Q: The target is dynactin subunit 5 from Anaeramoeba flamelloides.

Target sequence: MEIETETFDPNKYLVTKPGNKISNQSILRGSQRIILSGKSIIKENTMIRGDLATTSFGKFCIIEKDCIIKPPYRRFQNQVVFYQLSIGNFNIIGENSVISSASIGNFVEIGKNCIIERGCILKDCCKILDGTILPAETVVAPYQIYGGKPGKLIGTLPESRLEKFQDYCIELYNSFIPKKK

Starting minibinder: DEYEEAYAEGRKLIRQAAAAGYSSKAIHMAKVLLNLFRQHGDDFFLENDDEDDDETTVQKLKRNLRKVLKKFNQ

All structures and binding effects here are computed predictions, not measurements.

The first candidate changes the binder's Leu33 to Phe, Gln39 to Asn, Phe45 to Gly and Asp53 to Glu. In helix 2, Leu33 grazes target Leu14, while Gln39 hydrogen-bonds to target Ile34's backbone and touches Ile35. In the loop, Phe45 shares a backbone hydrogen bond with target Lys17, and Asp53 has no lasting contact. What happens to the interaction?

A: It is predicted to tighten, making this the baseline. Phe33 rests against target Leu14 and Thr16, Asn39 and Gly45 preserve the earlier contacts, and Glu53 stays free. The larger ring may cover Leu14 better, but no replacement can be credited alone.

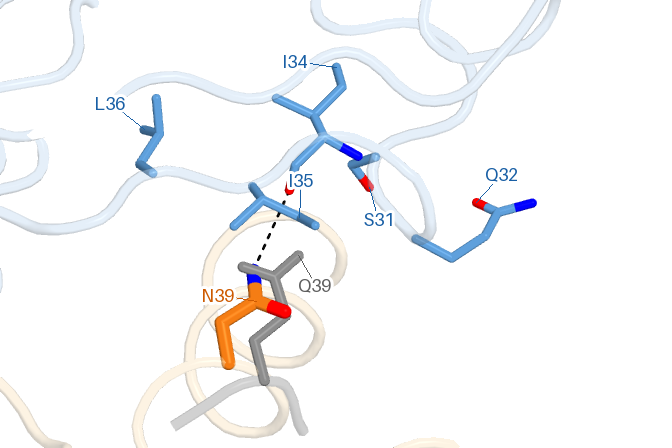
Gln39 to Asn, with the old side chain gray, the new one orange, and target Ser31, Gln32, Ile34, Ile35 and Leu36 blue. Here and below, any dashes link polar atoms that lie close in one sampled model; the text counts only contacts that most of the models share.

Q: Does changing binder Phe33 to Ile, against target Leu14 and Thr16, damage binding?

A: It does; predicted binding suffers greatly. Isoleucine reaches both residues, though binder His40 loses target Pro18 and Ser37. A short, branched side chain probably fits this surface less well than a flat ring.

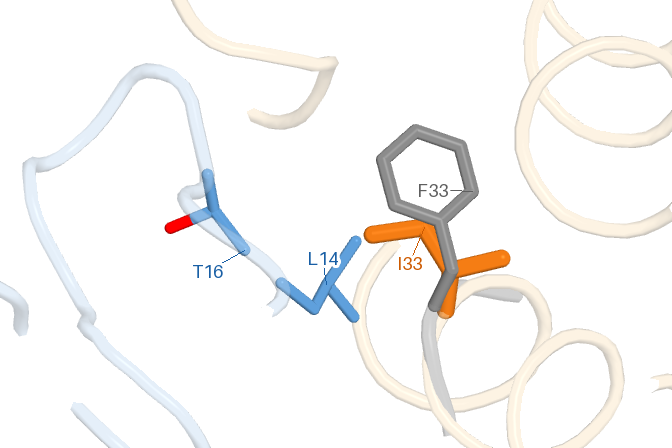
Phe33 to Ile beside target Leu14 and Thr16.

Q: Another candidate combines Phe33 to Ile, His40 to Phe, Gly45 to Phe and Leu46 to Tyr. On the target, Phe33 touches Leu14 and Thr16; His40 touches Pro18 and Ser37 and bonds to Leu36's backbone; Gly45 bonds to Lys17; and Leu46 skims Leu14 through Lys17. Is this favourable?

A: No, the prediction is strongly unfavourable. No reliable bound arrangement emerges, so contacts cannot explain it, although Ile33 is already harmful alone.

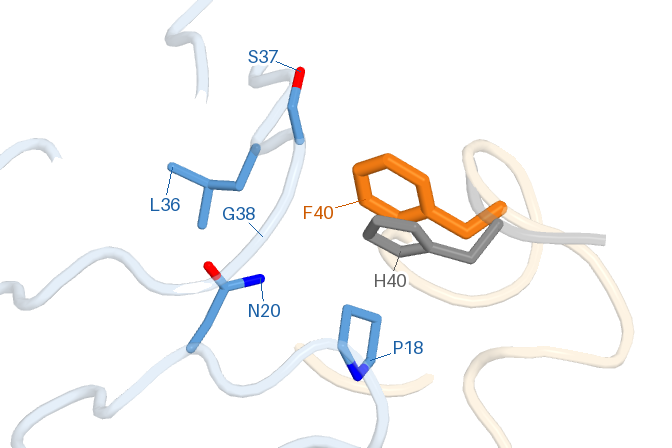
His40 to Phe near target Pro18, Leu36 and Ser37.

Q: Binder Lys31 only brushes target Ser31. Does Lys31 to Glu reduce affinity?

A: No, predicted affinity seems steady, and the baseline keeps lysine. Glutamate is equally peripheral, which may be why reversing the charge matters little.

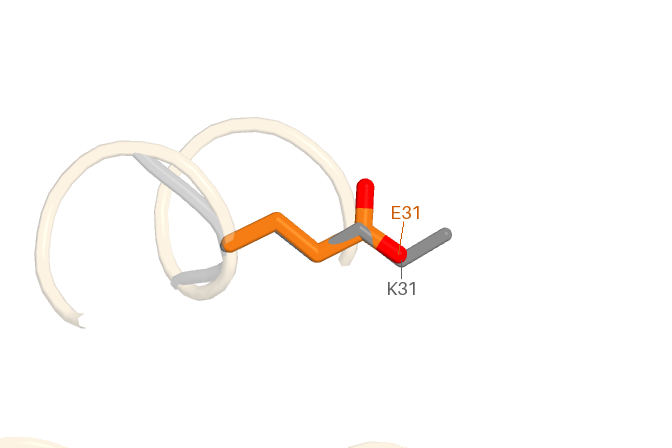
Lys31 to Glu, with no target residue near enough to draw.

Q: Binder Glu47 lies against target Val15, their backbones hydrogen-bonded. What does Glu47 to Ala do?

A: It tightens the modelled interaction and joins the baseline. Alanine keeps both contacts, so they don't explain the gain. Perhaps a small, uncharged residue suits this acidic loop.

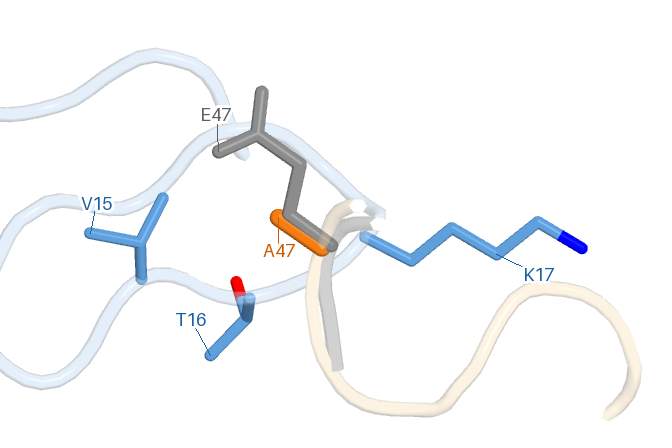
Glu47 to Ala beside target Val15, Thr16 and Lys17.

Q: The binder's Leu36 meets the target's own Leu36. Does Leu36 to Trp harm binding?

A: Yes, severely, in the prediction. Tryptophan additionally reaches target Ile22 and Leu28 and bonds to Ile34's backbone, but binder His28, Asn39 and His40 each lose a contact. Its bulk may unseat the rest of the helix.

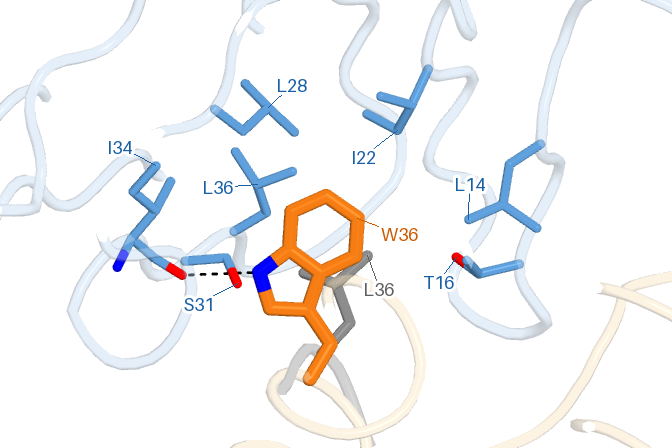
Leu36 to Trp among target Ile22, Leu28, Ile34 and Leu36.

Q: Binder Asn35 hydrogen-bonds to target Ser31 and also touches Gln32. Is Asn35 to Lys favourable?

A: No, it is computed to be highly unfavourable, and the binder cannot be placed with confidence. A long, charged side chain plausibly cannot reproduce asparagine's close polar fit.

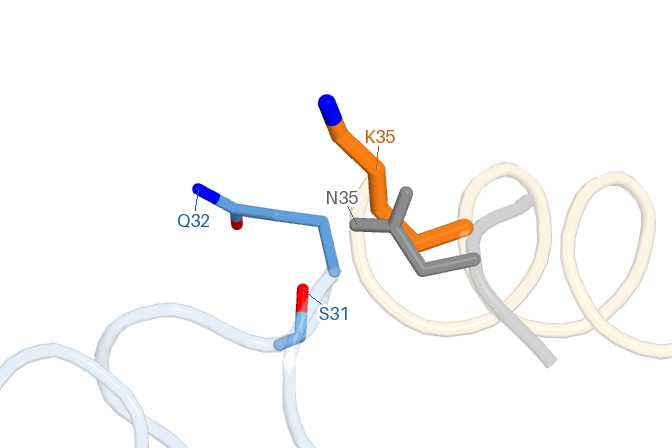
Asn35 to Lys beside target Ser31 and Gln32.

Q: Binder His40 touches target Pro18 and Ser37 and bonds to the backbone of target Leu36. Does His40 to Asn reduce affinity?

A: Yes, predicted affinity falls. Asparagine retains the hydrogen bond but loses both packing contacts, suggesting that the ring's surface matters.

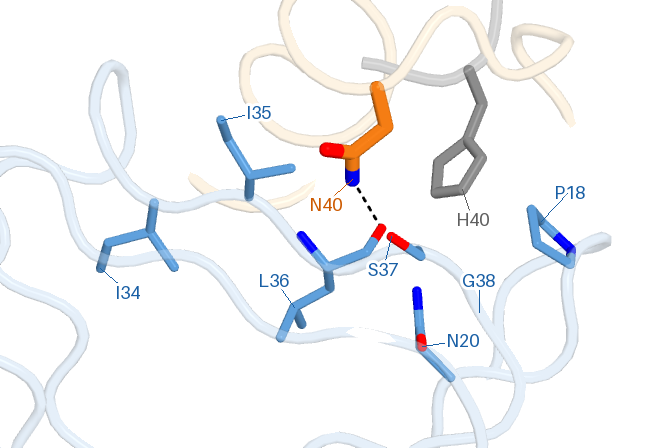
His40 to Asn near target Pro18, Leu36 and Ser37.

Q: In this baseline, binder Phe44 just grazes target Lys17. What does Phe44 to Arg do?

A: It loosens the modelled interaction. Arginine also grazes Lys17, and binder Asn39 loses target Ile35. Adding positive charge near a lysine may hurt, though such faint contact leaves that uncertain.

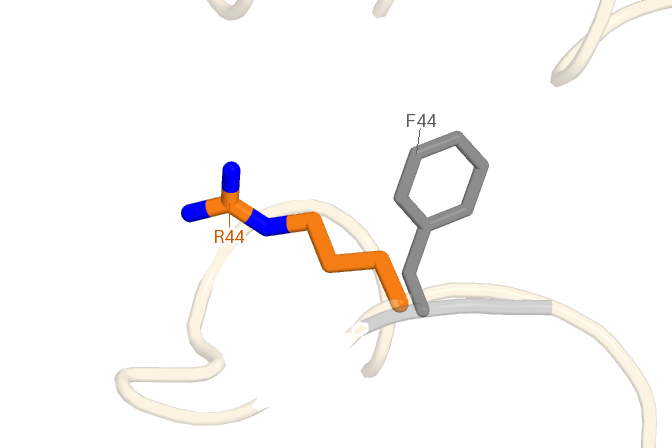
Phe44 to Arg, with no target residue near enough to draw.

Q: Binder Lys25, in helix 2, leans on target Asn24. Does Lys25 to Thr damage binding?

A: It doesn't; predicted binding improves, and Thr25 enters the baseline. It still touches Asn24. Binder His28 gains a bond to target Ser26's backbone and contact with Ile27, and binder Asn39 bonds to target Gln32's backbone, while binder His40 loses target Leu36 and Ser37. The shorter side chain may let the helix settle better.

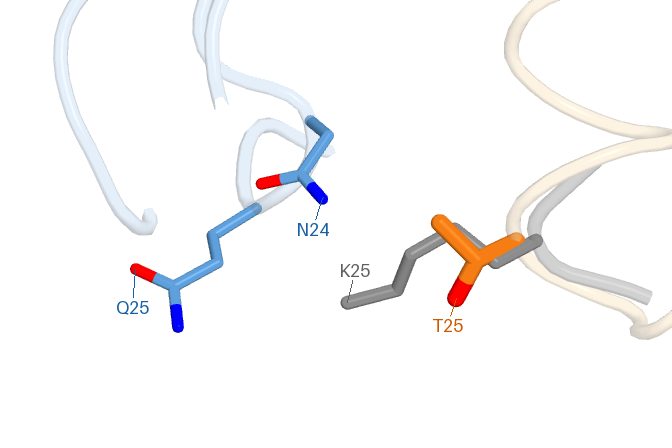
Lys25 to Thr beside target Asn24 and Gln25.

Q: Binder Phe72, in helix 3, nestles among target Lys12, Tyr13, Leu14 and Asn24. Is Phe72 to Val favourable?

A: No, it is predicted to be far worse. Only the Asn24 contact survives, presumably because valine is too small to span the patch.

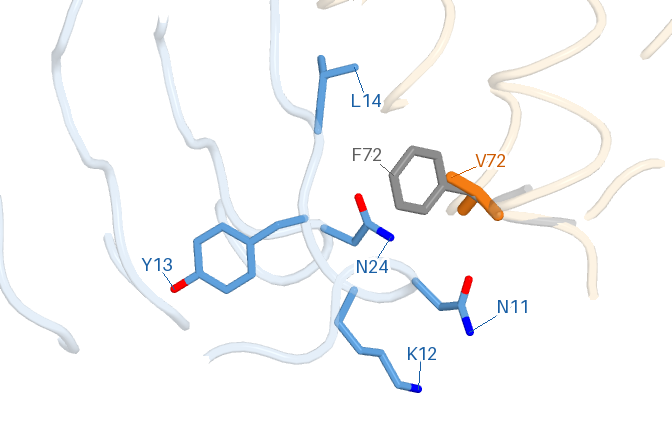
Phe72 to Val near target Lys12, Tyr13, Leu14 and Asn24.

Q: The next candidate has Ser24 to Glu, Thr25 to Lys, Phe44 to Gly and Asp54 to Gly. Thr25 touches target Asn24, Phe44 now lies on target Thr16 and Pro18, and the other two lack stable contacts. Does affinity drop?

A: Yes, it is expected to decrease. Lys25 keeps Asn24, while Glu24, Gly44 and Gly54 make no lasting contact. Binder Phe33 regains target Thr16, but binder His28 loses target Ser26 and Ile27. Restoring lysine and removing the ring could both contribute.

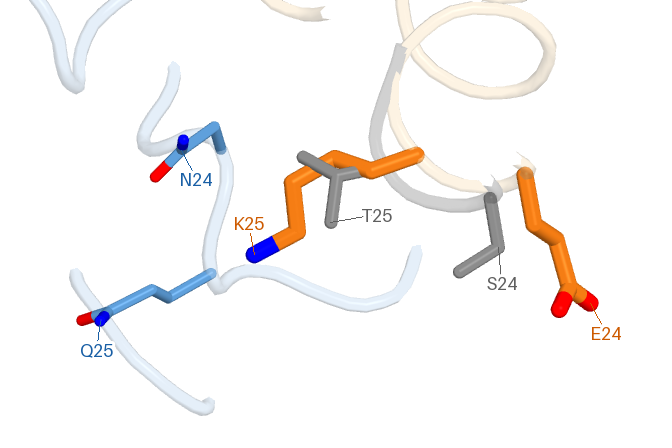
Thr25 to Lys and Ser24 to Glu near target Asn24 and Gln25.

Q: Binder Phe33 currently rests on target Leu14. What does Phe33 to Tyr do?

A: It greatly loosens the predicted interaction. Tyrosine scarcely reaches Leu14; its added hydroxyl may be hard to accommodate, displacing the ring.

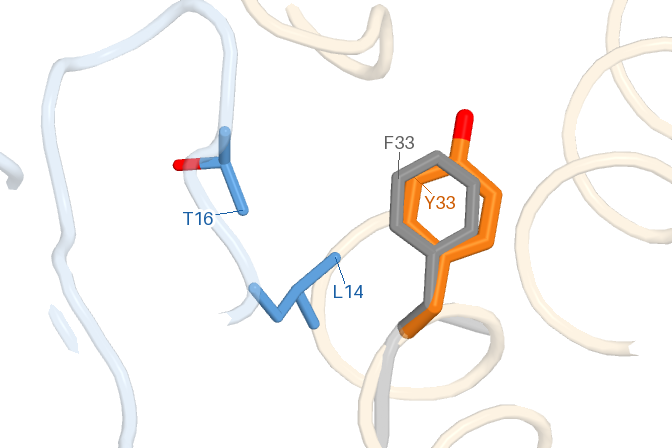
Phe33 to Tyr beside target Leu14 and Thr16.

Q: Binder Ala47 touches target Val15 and pairs with its backbone. Does Ala47 to Ile damage binding?

A: It does; modelled binding suffers badly. Both contacts persist, but binder Phe44 leaves target Thr16 and Pro18. Since alanine also beats glutamate, larger side chains may strain the loop here.

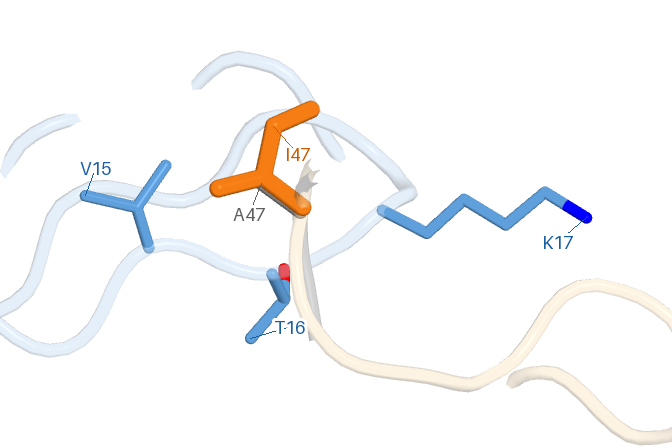
Ala47 to Ile beside target Val15, Thr16 and Lys17.

Q: Binder Gly45 shares a backbone hydrogen bond with target Lys17. Is Gly45 to Glu favourable?

A: No, the prediction is very unfavourable. Glutamate keeps that bond and adds packing and a salt bridge with Lys17. However, binder Asp43 loses its own bridge to that lysine, and binder Phe44 and His28 lose target Thr16 and Ile27, respectively. Glycine's flexibility may permit a better loop shape.

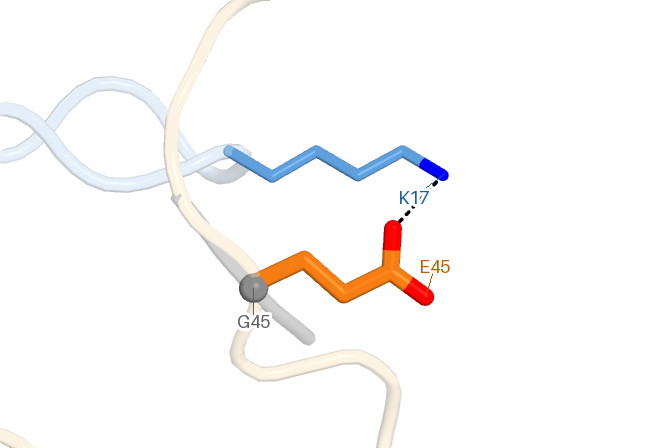
Gly45 to Glu beside target Lys17.

Q: Which candidate is best overall?

A: The one carrying Lys25 to Thr, Leu33 to Phe, Gln39 to Asn, Phe45 to Gly, Glu47 to Ala and Asp53 to Glu. It is predicted to bind far better than the starting design, with a confidently modelled interface.

Its sequence: DEYEEAYAEGRKLIRQAAAAGYSSTAIHMAKVFLNLFRNHGDDFGLANDDEDEDETTVQKLKRNLRKVLKKFNQ

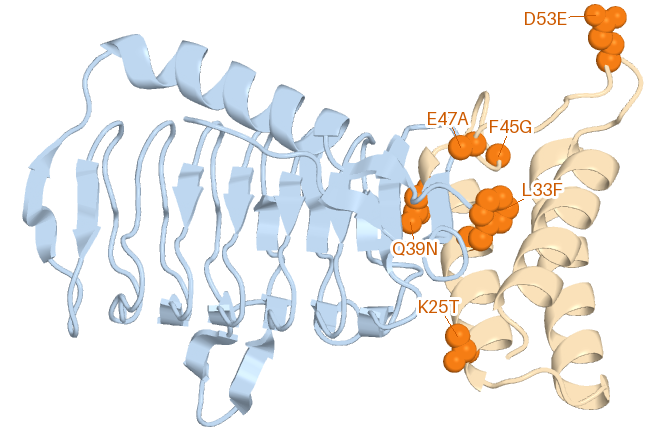
The final complex, with the target pale blue, the binder pale orange and the changed side chains as orange spheres.

Q: What does this target want from a binder?

A: The predictions favour binder Phe33 and Phe72 around target Leu14, and leucine at binder position 36 against target Leu36. Along helix 2, they favour compact Thr25 on target Asn24, Asn35 bonding to target Ser31, and the His40 ring on target Pro18, while binder His28 and Asn39 hydrogen-bond to the target's backbone.

In the binder's loop, they favour small Gly45 and Ala47 pairing with the backbone at target Lys17 and Val15. Binder Phe44 covers target Thr16 and Pro18, and binder Asp43 and Glu51 form salt bridges with target Lys17.

They argue against isoleucine or tyrosine at binder position 33, lysine at 35, tryptophan at 36, arginine at 44, larger residues at 45 and 47, and smaller ones at 40 and 72. Extra contacts at one position can accompany weaker predicted binding when others are lost.